# Mutations in a minibinder against FMN reductase (NADPH)

The starting design is a 93-residue helical minibinder modelled against an FMN reductase (NADPH) from Pseudomonadota. All structures and binding effects described here are computed predictions, not experimental observations.

Target sequence: MQVVSLSGSPSPRSRSAWLLEWAHKHLAPRAKTARQLNLRGLPAFSLLTADFRDPDLCSAIDAVLDADVVLVGTPVYKAAYSGLLKTFLDLLPQDALAGKVVLPLATGGSPVHLLAIDYALKPVLGALGARHLLDGVFVADSQMPPHDTLGYLPDDAVLARLERALAPLAAQWPALPHSTPSRLPITESA

Starting design: GGIEDGVDFDNVNVAAVFDLDDPFFRYLLFGDLEAKDDPDDEYNAIAEGLMMYAMLMAMSPEQQQEFLRRLAEGLKRNDPDLHDEFIAYVKSR

Backbone model:
């Protein structure tokens, strides 16, 4: 199983990025390769101008193309996902998500924001060829209070929902025909 | 408990559910405004909730009923206690 996580948060401190990192680390011991992509760290000029000669941008796109599992994290902005995420998704080739399992994760300030996954994000992921779109996980900001040293402290029910959403990926995805049980790479540092 | 089976979303009185004077409906749109850390966050939450309300009012009654059905399904997965409150709220209208 090759795993990539796409963080669409423009902020260095983000509830959606925290959840995405937690989910990524939960899957990483079972993955042949695992890569976290903080999209806000990609070259902004290359993102905005679609400069496909930029090696950092090419590396990020290739990570998505090579993945079996794609985790997508975003804050809810204007009833939708972030513009930063859209800028990156616009650079992916047609059918880039075909044959992959995609798990959307979102955070927002009110309960109705959970529908940004269904009404805004999933249609774009479907246009990229994603046919195995999982229901996703939405967490309200009030369920993730800030914490002085941990960043955030989600209640146990949030983490249990994340574990439940990830369980099928951990159990089913390593059974892909090209997978052989072996030592798995640990998440890239920095 | 799951969805109360007595709710038929195809027959919900959407005008009674979409009630900006009701504190529970305001919570669904705006979240917990008193828990916001920053006054700018409160203004943003109000603005986003009013945008959502305007979108809901522009929907047909059938689209509004489908929105409520999807919200119930999403709440059941993400916040079962709030799901139960939502079902009770809809039934009360």
């Amino acid at each position: 199983m090759q795993v990539v996580s796409l963080s669409g948060s423009p902020s260095p401190r983000s509830r959606s990025a925290w959840l995405l990192e937690w989910a990524h680390k939960h899957l990483a011991p079972r993955a042949k390769t695992a890569r976290q992509l903080n999209l806000r760290g990609l070259p902004a000029f290359s993102l905005l101008t679609a400069d496909f000669r930029d090696p950092d941008l090419c590396s990020a796109i290739d990570a998505v193309l090579d993945a079996d599992v794609v985790l997508v994290g975003t804050p809810v902005y204007k009833a939708a996902y972030s513009g930063l995420l859209k800028t990156f998704l616009d650079l992916l080739p047609q059918d880039a998500l075909a044959g992959k399992v995609v798990l959307p994760l979102a955070t927002g300030g009110s309960p109705v924001h959970l529908l940004a996954i269904d009404y805004a994000l999933k249609p774009v992921l479907g246009a990229l060829g994603a046919r195995h779109l999982l229901d996703g996980v939405f967490v309200a900001d009030s369920q993730m209070p800030p914490h002085d040293t941990l960043g955030y402290l989600p209640d146990d029910a949030v983490l249990a929902r994340l574990e439940r959403a990830l369980a099928p990926l951990a159990a089913q995805w390593p059974a892909l025909p090209h997978s052989t049980p072996s030592r798995l790479p640990i998440t890239e540092s920095a | 408990g799951g969805i109360e089976d007595g709710v038929d979303f195809d027959n919900v009185n959407v005008a009674a559910v979409f009630d900006l004077d009701d504190p529970f409906f305001r919570y669904l749109l705006f979240g917990d405004l008193e828990a916001k850390d920053d006054p700018d966050d409160e203004y943003n939450a109000i603005a986003e909730g009013l945008m959502m309300y305007a979108m809901l009012m522009a929907m047909s009654p059938e689209q509004q009923q489908e929105f409520l059905r999807r919200l119930a399904e999403g709440l059941k997965r993400n916040d079962p206690d709030l799901h139960d409150e939502f079902i009770a709220y809809v039934k009360s209208r």

The binder sits over the target helix running from Pro111 to Tyr119. Binder helix 1 places Tyr27, Leu28 and Leu29 against target Ser110, Pro111 and Val112. Met52 in helix 2 touches target Val112, and Leu82 in helix 4 touches target Pro111. Helix 3 lays Phe67, Arg70, Leu71 and Leu75 along target Val112, Leu114, Leu115 and Tyr119, while its Arg77 and Asn78 reach target Asp135, Phe138 and Arg161.

Each design is made from, and compared with, the best one so far, called the template. Mutations always refer to the binder.

## Leu29Phe

Leu29Phe, in helix 1, is predicted to be beneficial. Like leucine, phenylalanine packs against target Val112 and hydrogen-bonds through its backbone to target Ser110. Elsewhere, binder Met52 gains contact with target Ala79 and His113, and binder Glu48 bonds to the backbone of target Lys78, although binder Leu28 leaves target Pro111. The larger ring may help seat helix 2. This design becomes the template.

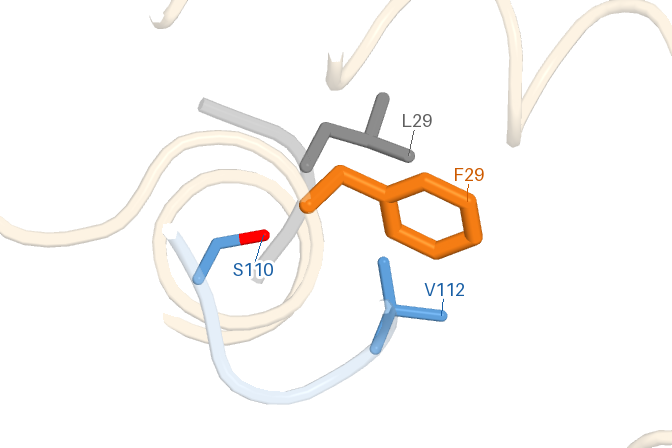
Leu29Phe beside target Ser110 and Val112, with the old side chain in gray, the new one in orange and target residues in blue. Dashes in these pictures mark polar contacts in a single prediction; the discussion ignores those that don't recur across predictions.

## Tyr27Phe/Phe29Ser

The helix 1 pair Tyr27Phe/Phe29Ser is predicted to be deleterious. Phe27 still rests on target Pro111, and binder Leu28 returns there. Ser29 keeps the backbone bond to target Ser110 but no longer packs on Val112. Binder Phe67 also loses target Val112, and binder Met52 loses target His113. Reduced hydrophobic cover is a plausible cause, though the two mutations are not separated.

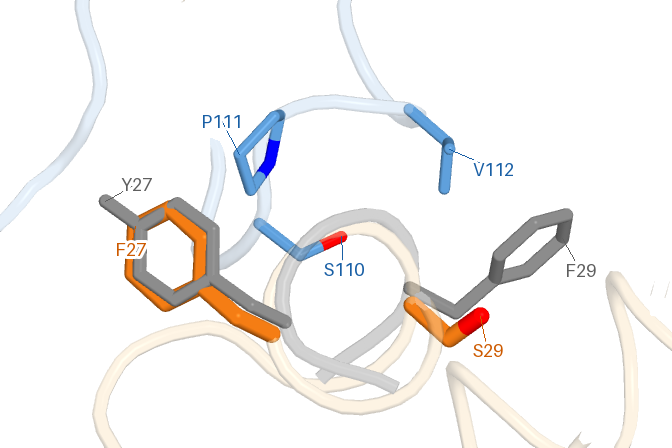
Tyr27Phe/Phe29Ser with target Ser110, Pro111 and Val112.

## Leu75Lys

In helix 3, Leu75Lys is predicted to be deleterious. Lysine retains the contact with target Leu114 and also reaches Pro111. Binder Arg70 gains a salt bridge to target Asp118, while binder Glu48 loses its bridge to target Lys78. The added contacts may not repay the cost of placing a charge against nonpolar side chains.

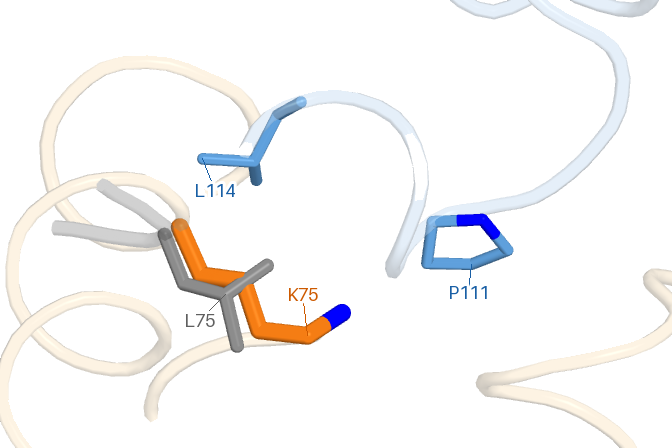
Leu75Lys with target Pro111 and Leu114.

## Glu66Leu

Glu66Leu, also in helix 3, is predicted to be strongly deleterious. The glutamate only grazes target Tyr119, and leucine makes no stable contact. The binder shifts: Glu48 loses its hydrogen bond and salt bridge to target Lys78, and Leu28 its backbone bond to target Ser110, while new contacts form with target Pro111, Ile117 and Ser142. The penalty may stem from this movement, which the contacts at position 66 do not explain.

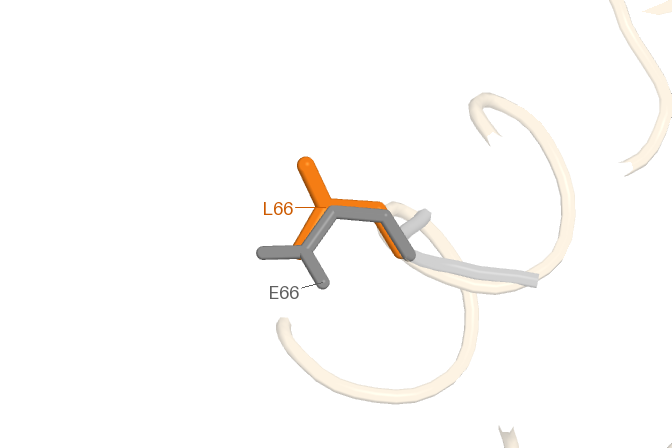
Glu66Leu, with the old binder superposed on the new pose and no target residue near enough to draw.

## Met51Ile

The helix 2 mutation Met51Ile is predicted to be beneficial. Both side chains pack against target Lys78, so the contacts offer no clear reason. The less flexible isoleucine might present a better-ordered surface to the lysine's aliphatic stem. The template now carries Leu29Phe/Met51Ile.

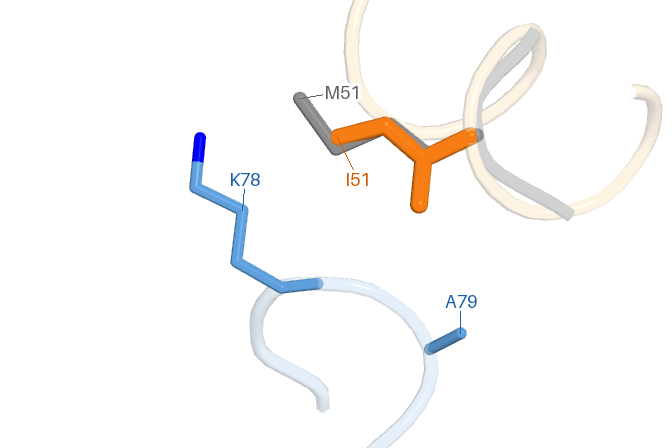
Met51Ile with target Lys78 and Ala79.

## Glu48Arg/Arg77Ala

Together, Glu48Arg in helix 2 and Arg77Ala in helix 3 are predicted to be strongly deleterious. Arg48 gives up the salt bridge and hydrogen bond to target Lys78, instead bonding through its backbone to target His113. Ala77 loses the packing and salt bridge with target Asp135 and only brushes target Arg161. Lost charge complementarity probably matters, but neither site can be singled out.

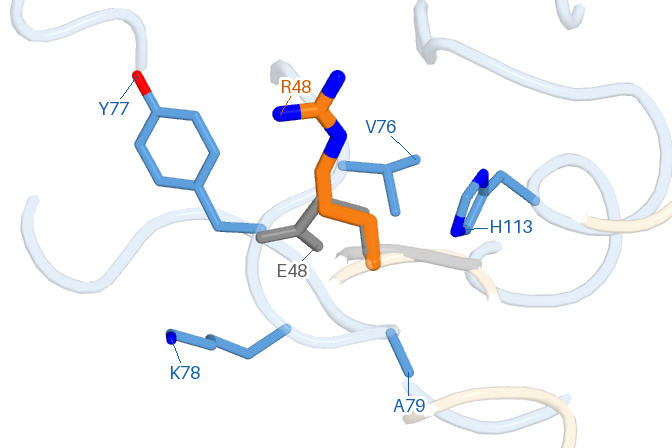
Glu48Arg with target Val76, Tyr77, Lys78, Ala79 and His113.

## Phe67Tyr

Phe67Tyr, in helix 3, is predicted to be strongly deleterious. Either ring packs against target Val112, Leu115 and Tyr119, so the contacts do not account for the result. The added hydroxyl may be costly to bury in this largely nonpolar site.

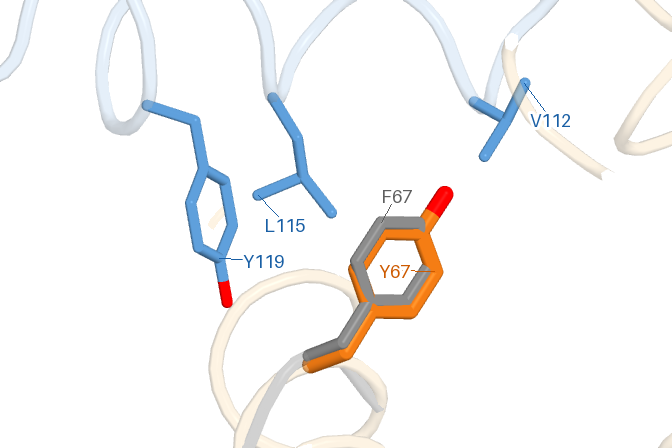
Phe67Tyr with target Val112, Leu115 and Tyr119.

## Arg70Leu

One helical turn along, Arg70Leu is predicted to be strongly deleterious. Leucine keeps the packing on target Tyr119, but binder Glu48 and Ile51 lose their hold on target Lys78. New salt bridges, from binder Arg77 to target Asp118 and binder Asp79 to target Arg161, do not compensate. A long, positive side chain may better suit this position near the acidic Asp118.

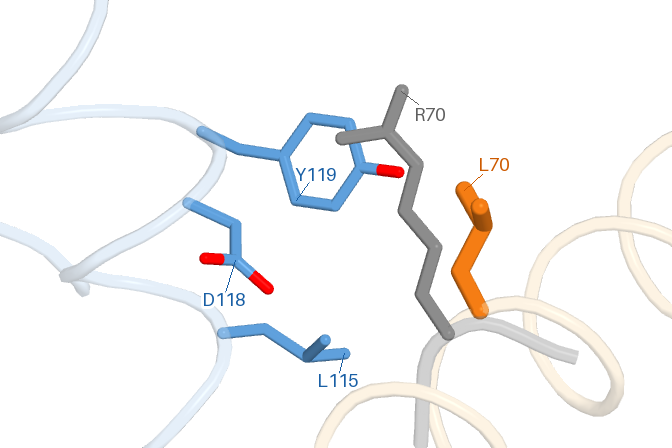
Arg70Leu with target Leu115, Asp118 and Tyr119.

## Phe67Met/Leu71Glu

The helix 3 combination Phe67Met/Leu71Glu is predicted to be strongly deleterious. Met67 keeps target Leu115 but loses Val112 and Tyr119. Glu71 keeps target Leu114 but loses Val112 and Leu115. Although binder Leu28 regains target Pro111, hydrophobic packing thins and a charge enters the patch, and either change could contribute.

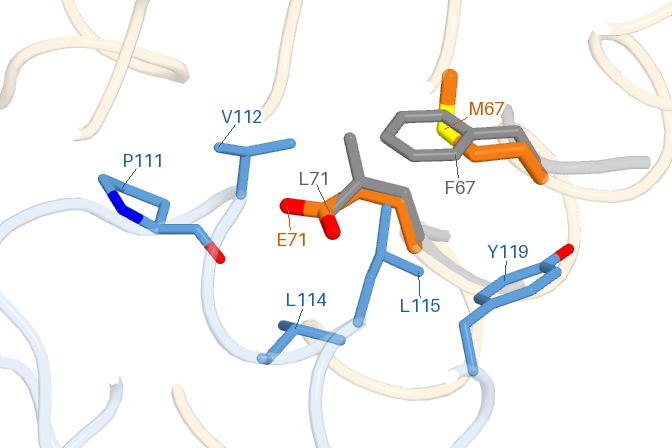
Phe67Met/Leu71Glu with target Pro111, Val112, Leu114, Leu115 and Tyr119.

## Leu71Glu

On its own, Leu71Glu is predicted to be strongly deleterious. With Phe67 present, the glutamate touches target Val112, Leu114 and Leu115 just as leucine does. The likely cost is stripping water from a carboxylate among nonpolar neighbors. This mutation could therefore suffice to explain the preceding result, leaving the effect of Phe67Met unknown.

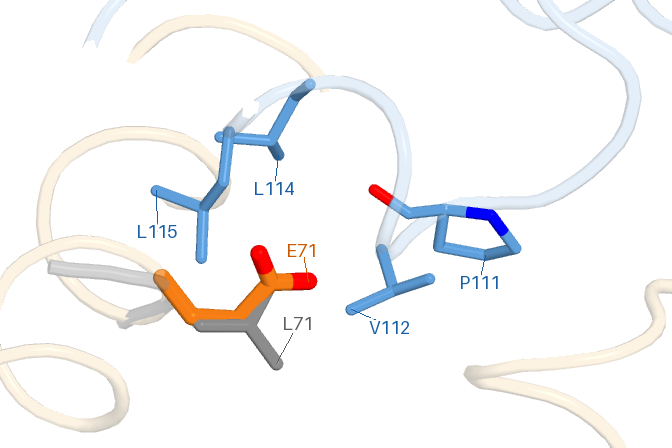
Leu71Glu with target Pro111, Val112, Leu114 and Leu115.

## Gln64Leu

Gln64Leu, in helix 3, is predicted to be strongly deleterious. Neither residue makes lasting contact with the target, yet the binder moves. Its Glu48 and Ile51 separate from target Lys78, while contacts appear with target Pro111, Asp118 and Ser142. The effect seems indirect, and its origin is unclear.

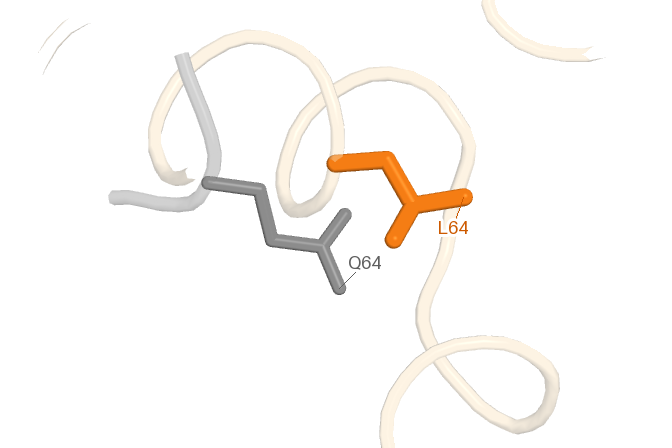
Gln64Leu, with no target residue near enough to draw.

## Asn78Gln

Lengthening the amide side chain in helix 3 with Asn78Gln is predicted to be strongly deleterious. Glutamine preserves the hydrogen bonds to target Phe138 and Arg161, adds others to the backbone of target Asp135 and Gly136, and packs on Val137 instead of Phe138. Salt bridges also form with target Asp118 and Asp141. However, binder Glu48 loses its bonds to target Lys78, and binder Phe67 leaves target Tyr119. The extra reach may satisfy the target's strand at the expense of the fit elsewhere.

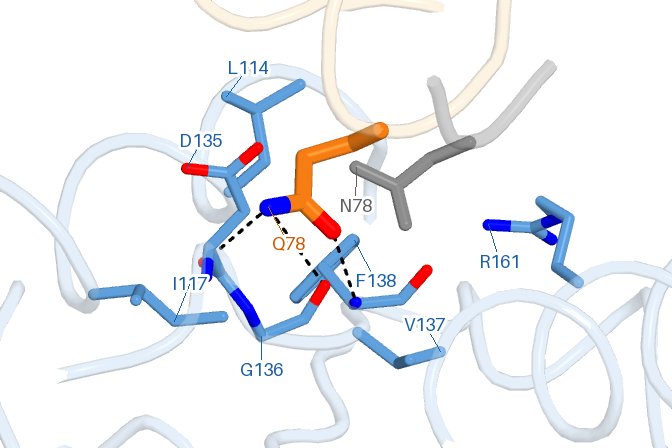
Asn78Gln with target Leu114, Ile117, Asp135, Gly136, Val137, Phe138 and Arg161.

## Met52Trp/Asp79Leu

Met52Trp in helix 2, paired with Asp79Leu in the loop after helix 3, is predicted to be beneficial. Tryptophan keeps methionine's contacts with target Ala79, Val112 and His113, extends to Leu115 and Ala116, and hydrogen-bonds to His113. Whereas Asp79 only skims target Gln143 and Arg161, Leu79 packs on target Pro111. Binder Leu28 regains that proline too, while binder Leu71 loses target Val112. Both mutations plausibly bury more nonpolar surface, but their separate contributions are unknown. Both join the template.

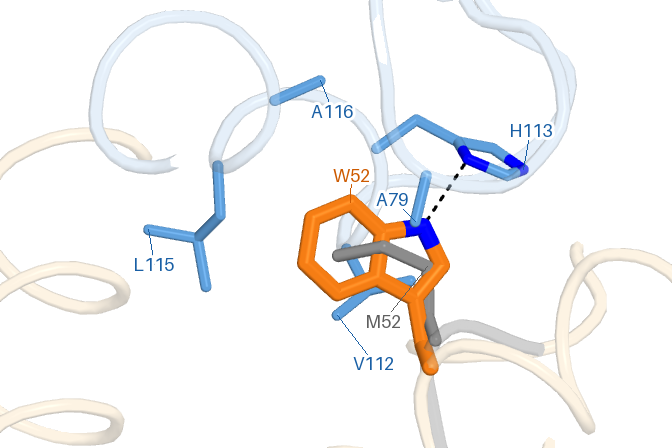
Met52Trp with target Ala79, Val112, His113, Leu115 and Ala116.

## Arg70Gln

Arg70Gln, in helix 3, is predicted to be deleterious. In this template, arginine packs on target Tyr119 and forms a salt bridge with target Asp118. Glutamine keeps the packing and hydrogen-bonds to Tyr119, but the bridge disappears, as does that between binder Arg77 and target Asp135. Taken with Arg70Leu, this suggests that positive charge is useful here.

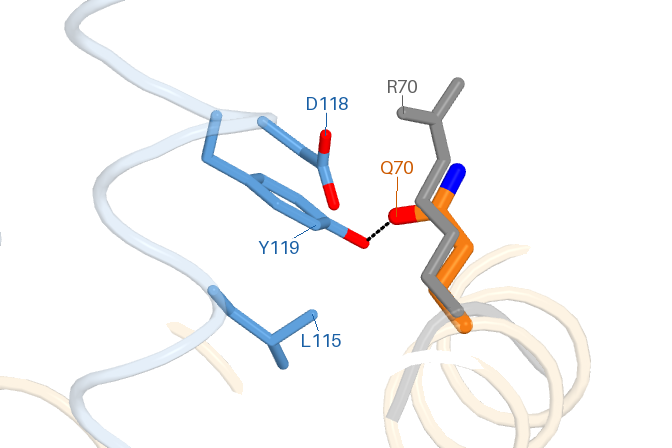
Arg70Gln with target Leu115, Asp118 and Tyr119.

## Phe29Ile/Met59Ile

The double mutation Phe29Ile/Met59Ile is predicted to be deleterious. In helix 1, Ile29 maintains the backbone bond to target Ser110 and the packing on Val112. In the loop after helix 2, Ile59 loses methionine's marginal contact with target Tyr119. Binder Glu48 also stops packing against target Lys78. A preference for a ring at position 29 would fit the earlier designs, but Met59Ile could be responsible.

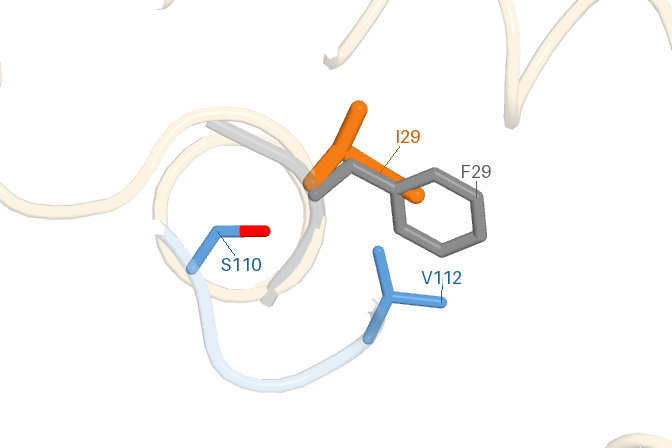
Phe29Ile with target Ser110 and Val112.

## Final design

The best design carries Leu29Phe/Met51Ile/Met52Trp/Asp79Leu. It is predicted to be strongly beneficial relative to the start, and its interface is modelled with confidence.

Final sequence: GGIEDGVDFDNVNVAAVFDLDDPFFRYLFFGDLEAKDDPDDEYNAIAEGLIWYAMLMAMSPEQQQEFLRRLAEGLKRNLPDLHDEFIAYVKSR

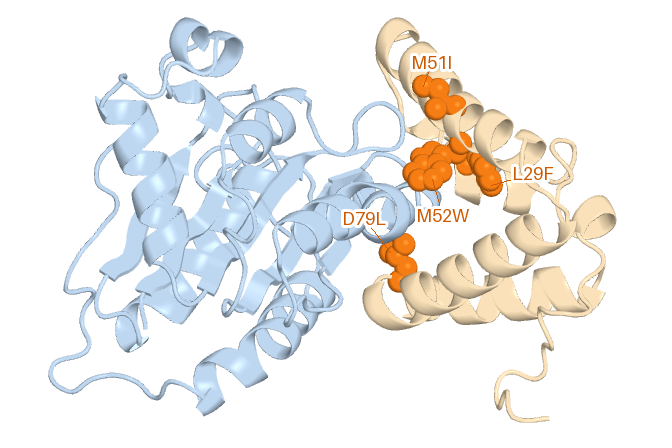
The final complex, with the target in pale blue, the binder in pale orange and side chains that differ from the start as orange spheres.

## What the predictions favor

The predictions favor hydrophobic cover over target Pro111, Val112, Leu114 and Leu115. On the binder, this means phenylalanine at 29 and 67 and leucine at 71 and 75, with Tyr27, Leu28 and Leu82 around the proline. Trp52 and Leu79 are favored as a pair, reaching target His113 and Pro111 respectively.

Around this patch, the preferred design sets binder Glu48 and Ile51 against target Lys78, binder Arg70 against target Asp118 and Tyr119, and binder Arg77 against target Asp135. The short amide of binder Asn78 meets the backbone of target Phe138.

The predictions disfavor a hydroxyl on the ring at binder position 67, glutamate at 71, lysine at 75, neutral replacements at 70 and a longer amide at 78. Leucine at 64 or 66 is also best avoided, despite little direct contact. Extra hydrogen bonds or salt bridges do not ensure better predicted binding, and several designs that gain them while loosening the hold on target Lys78 fare worse.